Student: The target is a DUF551 domain-containing protein from [Clostridium] leptum, possibly just one domain of it: MTNNGWISVEDRLPEDGKYLCCFSSLGLGWCIDVLSYASDLNSVDDWEFYNEHHGGFYDLDSEYGYYEISEVAYWQPLPEPPEED

The starting design is a 92-residue minibinder: SLLRELLNATNYIKKRAKINKEAAIAYFSENADFDLFRKVYAELAEKYKDDPELAKLLKRLSQMSDEELLDELINNADEIIKIMRKQIKKEQ

Predicted starting complex, target first:
């Protein structure tokens, strides 16, 4: 049996960086995407939600800036790209 | 919050539609729970009566058919996101 490398946010959170994430989105079911994690969301440059002094997963909308995805349930490190000769 | 959850769902739909609009329409037509979206929009329209722009938007969305709503979420996502983010910032 395998969980395909998923790590539950309830077990541990990652260091700051980008990760493959699994999240339950209202009305859309389970979704998978690459998201960023910050241990303090207010440390993210141009963060607009100033009362968010917690860690969290987030993404960037090119028009409207950063937003948190609090629904992330699982994450895993991104694979390195394949090497080419 | 439920408003932030709606924002996040709208952002996800926008993100998928930006990659491939026709694929997003096909996928979300089959896989989105539009009855749930409309119920939540109606509930939040009452909650946010003191934000007239948001309340008007939410009421309008709550009254749309499945096809109308998906079209609106894809083709008017930016306005929807802007209005929701504005209220979320006020709650900080």
């Amino acid at each position: 049996m395998t969980n395909n490398g998923w790590i539950s946010v309830e077990d541990r959170l990652p260091e700051d960086g980008k990760y493959l994430c699994c999240f339950s989105s209202l009305g859309l079911g389970w979704c998978i995407d690459v998201l960023s994690y910050a241990s303090d969301l207010n440390s993210v440059d141009d963060w607009e939600f100033y009362n968010e002094h917690h860690g969290g997963f987030y993404d960037l909308d090119s028009e409207y800036g950063y937003y948190e995805i609090s629904e992330v349930a699982y994450w895993q490190p991104l694979p390195e790209p394949p090497e080419e000769d | 919050s439920l408003l932030r959850e709606l924002l996040n769902a709208t952002n996800y739909i926008k993100k998928r539609a930006k990659i491939n609009k026709e694929a997003a329409i096909a996928y979300f037509s089959e896989n989105a729970d539009f009855d749930l979206f409309r119920k939540v929009y109606a509930e939040l329209a009452e909650k946010y009566k003191d934000d007239p722009e948001l309340a008007k938007l939410l009421k309008r969305l709550s009254q749309m058919s499945d096809e109308e709503l998906l079209d609106e979420l894809i083709n008017n996502a930016d306005e929807i996101i802007k209005i929701m983010r504005k209220q979320i910032k006020k709650e900080q």

Where do they meet?

Tutor: The binder's helix 1 lies across the target's Phe23, Leu28, Cys31 and Tyr67, with acidic residues nearby. Helices 2 and 3 meet the target loop around Leu26 and Gly27, while helix 5 reaches Tyr64, Glu48 and Phe49. All structures and binding effects here are model predictions, not experimental findings.

Student: The binder's Ala9, in helix 1, rests against target Leu28. Would an A9N mutant lose grip?

Tutor: Yes, its predicted grip loosens. Asn9 hydrogen-bonds to the backbone of target Leu26, but binder Tyr12 loses Leu28 and binder Phe37 loses Leu26. A larger, polar side chain probably disturbs this hydrophobic cluster. Ala9 stays.

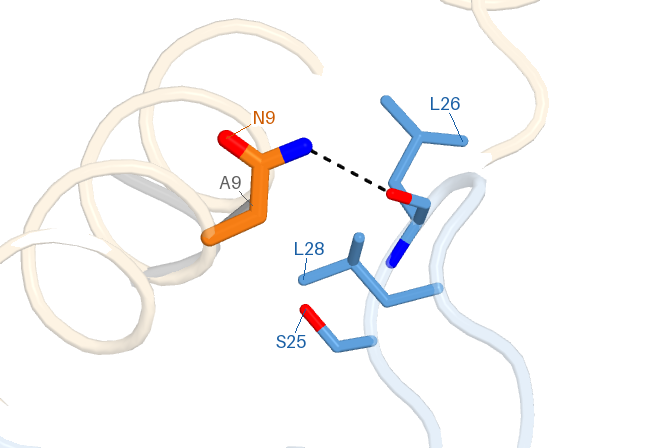
A9N beside target Ser25, Leu26 and Leu28, with the old side chain gray, the new one orange and target residues blue. In every panel, a dashed line is a polar contact in that particular model; the text counts only contacts that most of the models share.

Student: Binder Lys15, in helix 1, forms salt bridges with target Asp33 and Asp59. Can K15F be regarded as beneficial?

Tutor: No, it is predicted to be highly detrimental. The mutant has no reliable modelled placement, so its contacts are unknown. Phenylalanine presumably cannot replace a positive charge between carboxylates. Lys15 remains.

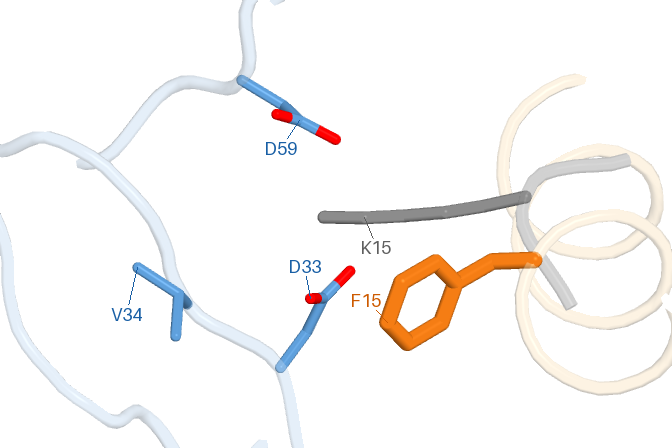
K15F with target Asp33, Val34 and Asp59.

Student: In helix 5, binder Lys89 touches target Phe49 and pairs with Glu48. Is K89F likely to hurt the interaction?

Tutor: No, the predicted interaction stays about the same. Phe89 lies against Glu48 without a salt bridge, suggesting that this charge pair contributes little. The substitution is not carried forward.

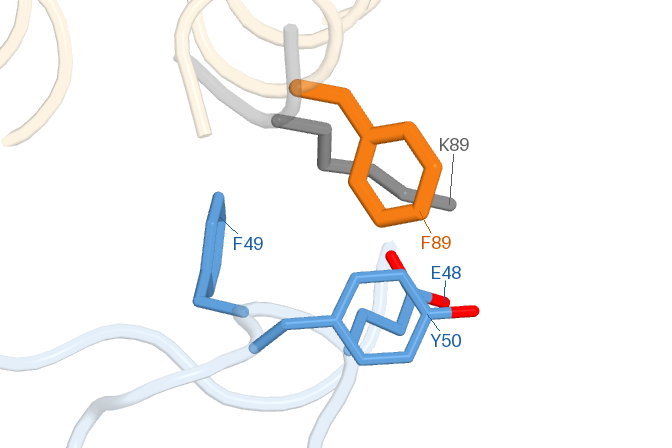
K89F with target Glu48, Phe49 and Tyr50.

Student: Binder Glu5 touches target Leu26 and sits near Glu71, while Arg16, also in helix 1, has no steady target contact. E5N/R16Q: good idea or bad idea?

Tutor: Good idea, as predicted affinity rises, and this becomes the running best. Asn5 still touches Leu26, and Gln16 stays off the target. Removing a negative charge near Glu71 plausibly relieves repulsion, though neither substitution is tested alone.

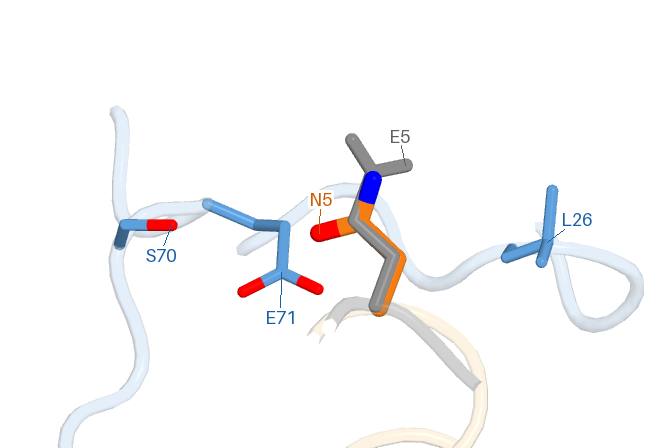
E5N with target Leu26, Ser70 and Glu71.

Student: The binder's last residue, Gln92, now lies against target Phe49 and Glu52. Does Q92L leave binding intact?

Tutor: No, it impairs predicted binding. Leu92 finds no lasting contact, and the salt bridge from binder Arg4 to target Glu52 disappears. A polar side chain may suit this acidic edge better, so Gln92 stays.

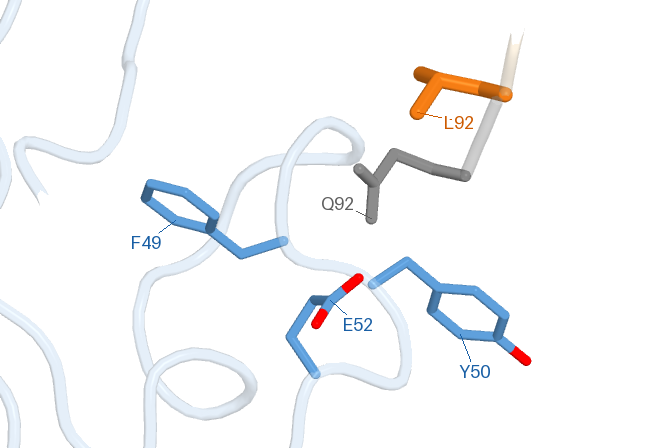
Q92L with target Phe49, Tyr50 and Glu52.

Student: Binder Leu7, in helix 1, has no steady contact with the target. After L7R, does binding go down?

Tutor: No, predicted binding goes up, making this the running best. Arg7 forms a salt bridge with target Glu48 and lies against Tyr67, while binder Arg4 switches from Glu52 to Glu48. Arginine's length and charge appear to put an idle position to work.

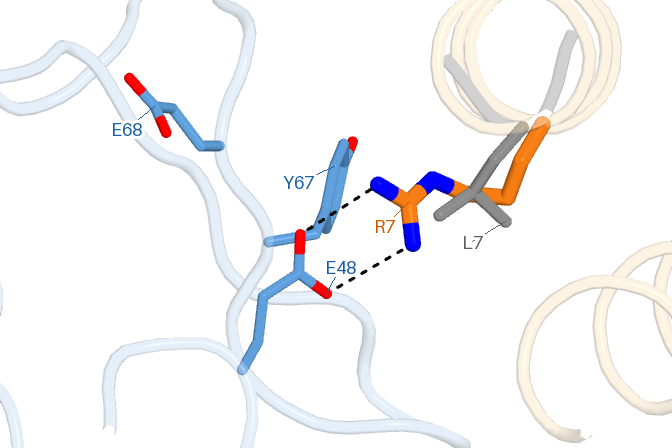
L7R with target Glu48, Tyr67 and Glu68.

Student: With binder Arg7 now engaging target Glu48 and Tyr67, would an R7Y mutant lose grip?

Tutor: Yes, its modelled grip loosens greatly. Tyr7 still touches Tyr67, but the salt bridge is gone, and binder Arg85 leaves target Trp47. Aromatic packing apparently cannot make up for the charge, so Arg7 stays.

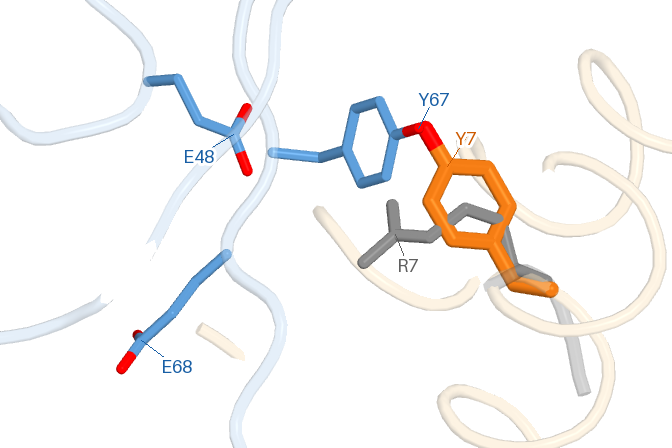
R7Y with target Glu48, Tyr67 and Glu68.

Student: Binder Tyr12, in helix 1, nestles against target Phe23, Leu28 and Cys31. Can Y12D be regarded as beneficial?

Tutor: No, it is strongly detrimental in the prediction. Asp12 hydrogen-bonds to target Ser25 but gives up the ring's packing, and binder Asn5 and Asn8 lose contacts with target Glu71. A short, charged side chain probably suits this hydrophobic patch poorly. Tyr12 remains.

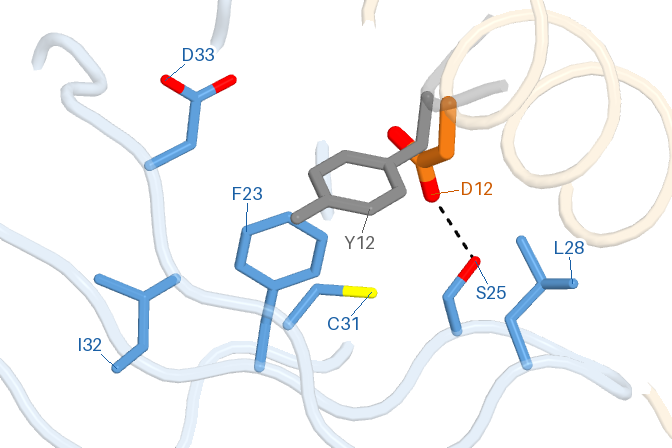
Y12D with target Phe23, Ser25, Leu28, Cys31, Ile32 and Asp33.

Student: Back to binder Arg7, the partner of target Glu48 and Tyr67. Is R7I likely to hurt?

Tutor: Yes, it is expected to hurt badly, and Arg7 is kept. Ile7 holds neither partner. Leucine, tyrosine and isoleucine all fare worse than arginine here, which points to a need for both reach and positive charge.

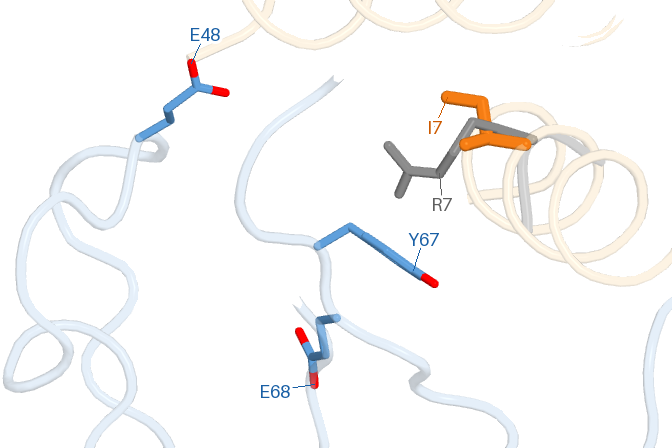
R7I with target Glu48, Tyr67 and Glu68.

Student: Binder Ile88, in helix 5, touches target Phe49 in the starting design but has no steady contact in the running best. I88V: good idea or bad?

Tutor: Neither, really, as predicted binding holds steady. Val88 is also off the target. Contacts shift elsewhere, with binder Arg4 trading Glu48 for Glu68, but to little net effect. The running best is unchanged.

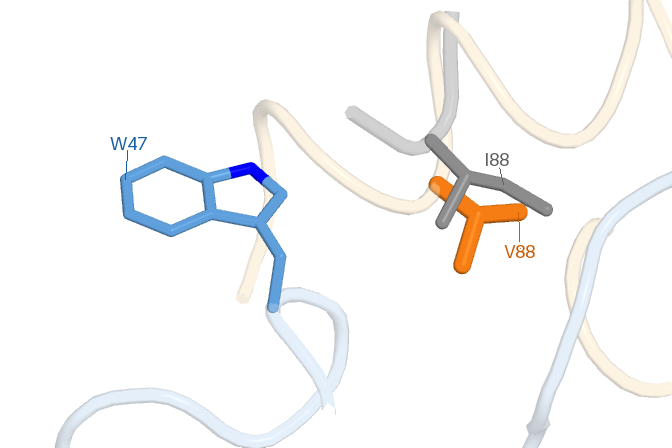
I88V with target Trp47.

Student: In helix 3, binder Val40 sits against target Leu26. Does V40A leave binding intact?

Tutor: No, computed binding weakens. Ala40 only grazes Leu26, and binder Asn5 loses that leucine too. Valine's extra bulk probably helps enclose it, so Val40 stays.

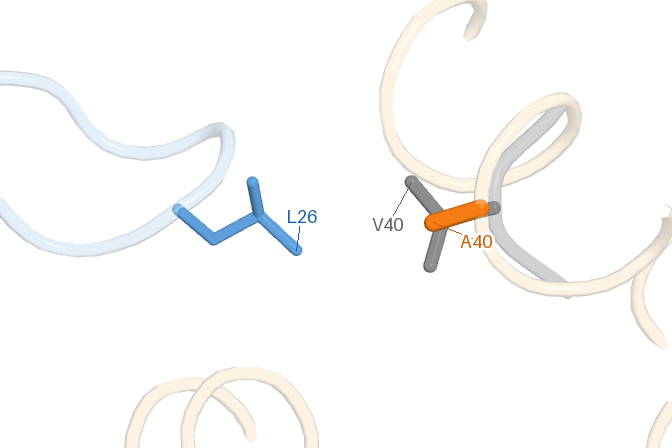
V40A with target Leu26.

Student: Binder Tyr12 covers target Phe23, Leu28 and Cys31, and Phe37, in helix 3, covers Gly27 and Leu28. After Y12T/F37D, does binding go down?

Tutor: Yes, predicted binding goes down, and both substitutions are dropped. Thr12 keeps Leu28 and Cys31 but loses Phe23, while Asp37 swaps its packing for a hydrogen bond to the Gly27 backbone. Less hydrophobic coverage is a likely cause, but the blame cannot be divided.

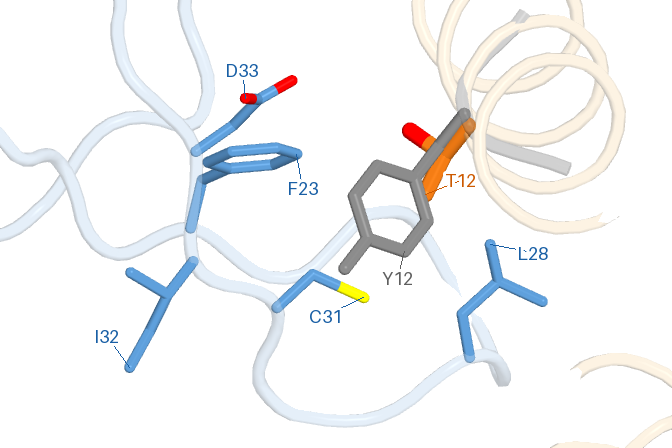
Y12T with target Phe23, Leu28, Cys31, Ile32 and Asp33.

Student: Binder Ile13, in helix 1, touches target Leu28, and Leu36, in helix 3, touches Leu26. Would an I13V/L36V mutant lose grip?

Tutor: Yes, its predicted grip loosens. Val13 still meets Leu28, but Val36 touches Gly27 instead of Leu26, and binder Asp33 loses its packing against Gly27. Shortening both side chains may slacken the fit around this loop, though either could be responsible. Neither is kept.

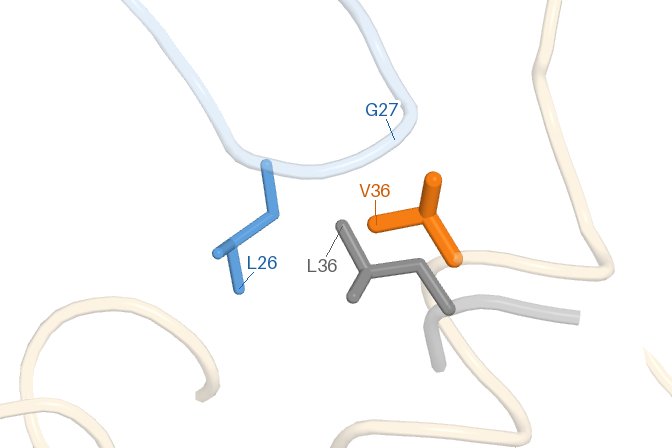
L36V with target Leu26 and Gly27.

Student: Binder Lys14, in helix 1, pairs with target Asp61, and Phe37 still covers Gly27 and Leu28. Can K14R/F37Q be regarded as beneficial?

Tutor: No, the pair is predicted to be very detrimental and is discarded. Arg14 keeps the salt bridge and adds contact with target Tyr64. Gln37 hydrogen-bonds to the Leu26 backbone, while binder Val40 loses Leu26 and Asn11 loses target Tyr67. A polar residue at 37 is a plausible culprit, but Arg14 cannot be cleared.

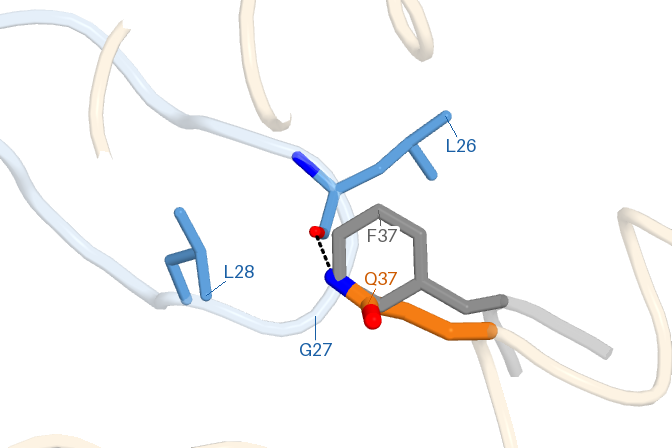
F37Q with target Leu26, Gly27 and Leu28.

Student: Binder Glu30, in helix 2, has no steady target contact, unlike Phe37 on target Gly27 and Leu28. Is E30K/F37L likely to hurt?

Tutor: No, it is predicted to help, and it becomes the running best. Lys30 makes no lasting contact, Leu37 rests on Gly27, and binder Ala9 regains Leu28. Leucine keeps the position hydrophobic, unlike aspartate or glutamine, and lysine may suit the acidic target from a distance. Either could account for the gain.

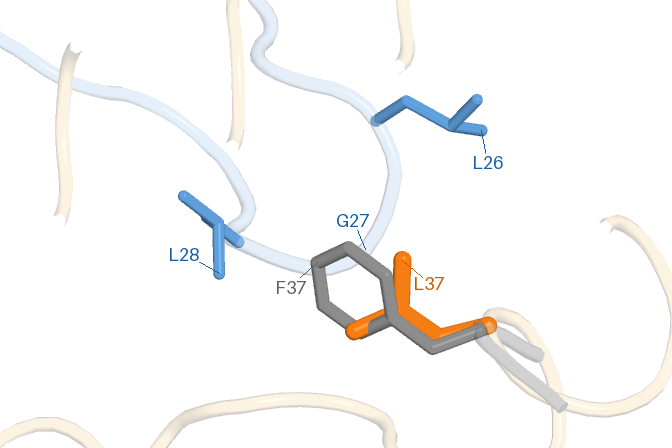
F37L with target Leu26, Gly27 and Leu28.

Student: Binder Lys82, in helix 5, leans on target Tyr64. K82R: good idea or bad?

Tutor: Neither, with predicted binding about level. Arg82 leans on the same ring, although binder Gln92 loses a hydrogen bond to the backbone of target Trp47. Either long, basic side chain seems adequate, and Lys82 stays.

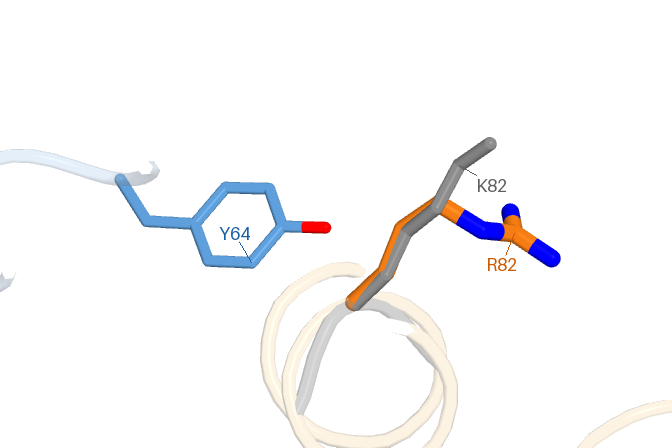
K82R with target Tyr64.

Student: Binder Ile81, also in helix 5, touches target Tyr64 too. Does I81T leave binding intact?

Tutor: Yes, and predicted binding improves, so it is carried forward. Thr81 still touches Tyr64, and binder Arg7 now packs against that tyrosine and hydrogen-bonds to it, while binder Asp78 and Lys82 lose contacts with it. The smaller threonine may let the ring settle toward Arg7, though the contacts alone do not explain why the trade pays.

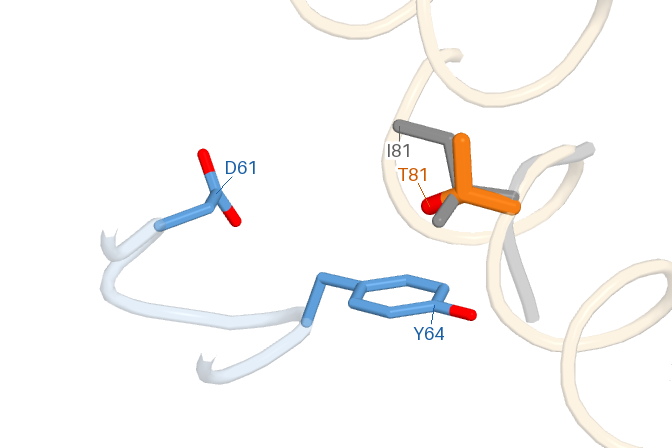
I81T with target Asp61 and Tyr64.

Student: Which design comes out best overall?

Tutor: The one carrying E5N/L7R/R16Q/E30K/F37L/I81T, with far better predicted binding than the start and a confidently modelled interface: SLLRNLRNATNYIKKQAKINKEAAIAYFSKNADFDLLRKVYAELAEKYKDDPELAKLLKRLSQMSDEELLDELINNADEITKIMRKQIKKEQ

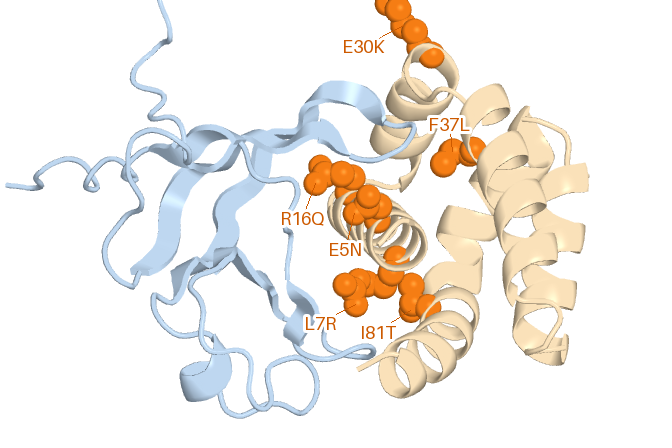
The whole final complex, with the target pale blue, the binder pale orange and side chains that differ from the start as orange spheres.

Student: So what does this target want from a binder?

Tutor: The predictions favor a hydrophobic center bordered by positive charges, with helix 1 carrying much of the interface. Binder Tyr12 supplies a large ring for target Phe23, Leu28 and Cys31. A small Ala9, with Ile13 and Phe28, meets target Leu28, while binder Leu6, Leu37 and Val40 give nonpolar cover to target Leu26 and Gly27.

Around that center, they favor binder Arg7 reaching target Glu48, Tyr64 and Tyr67, and Lys15 pairing with Asp33 and Asp59. Binder Arg4 and Lys14 add salt bridges, and Asn8 hydrogen-bonds to target Glu71. In helix 5, threonine is preferred to isoleucine at 81, and glutamine to leucine at the terminal position 92. Positions 82, 88 and 89 tolerate the substitutions tried.

The predictions argue against removing the charge at 7 or 15, shrinking Val40, or trading hydrophobic packing for a polar contact at 9 or 12. With less certainty, since those substitutions come in pairs, they also disfavor a polar residue at 37, shortening 13 and 36 together, and an acidic residue at 5 beside target Glu71.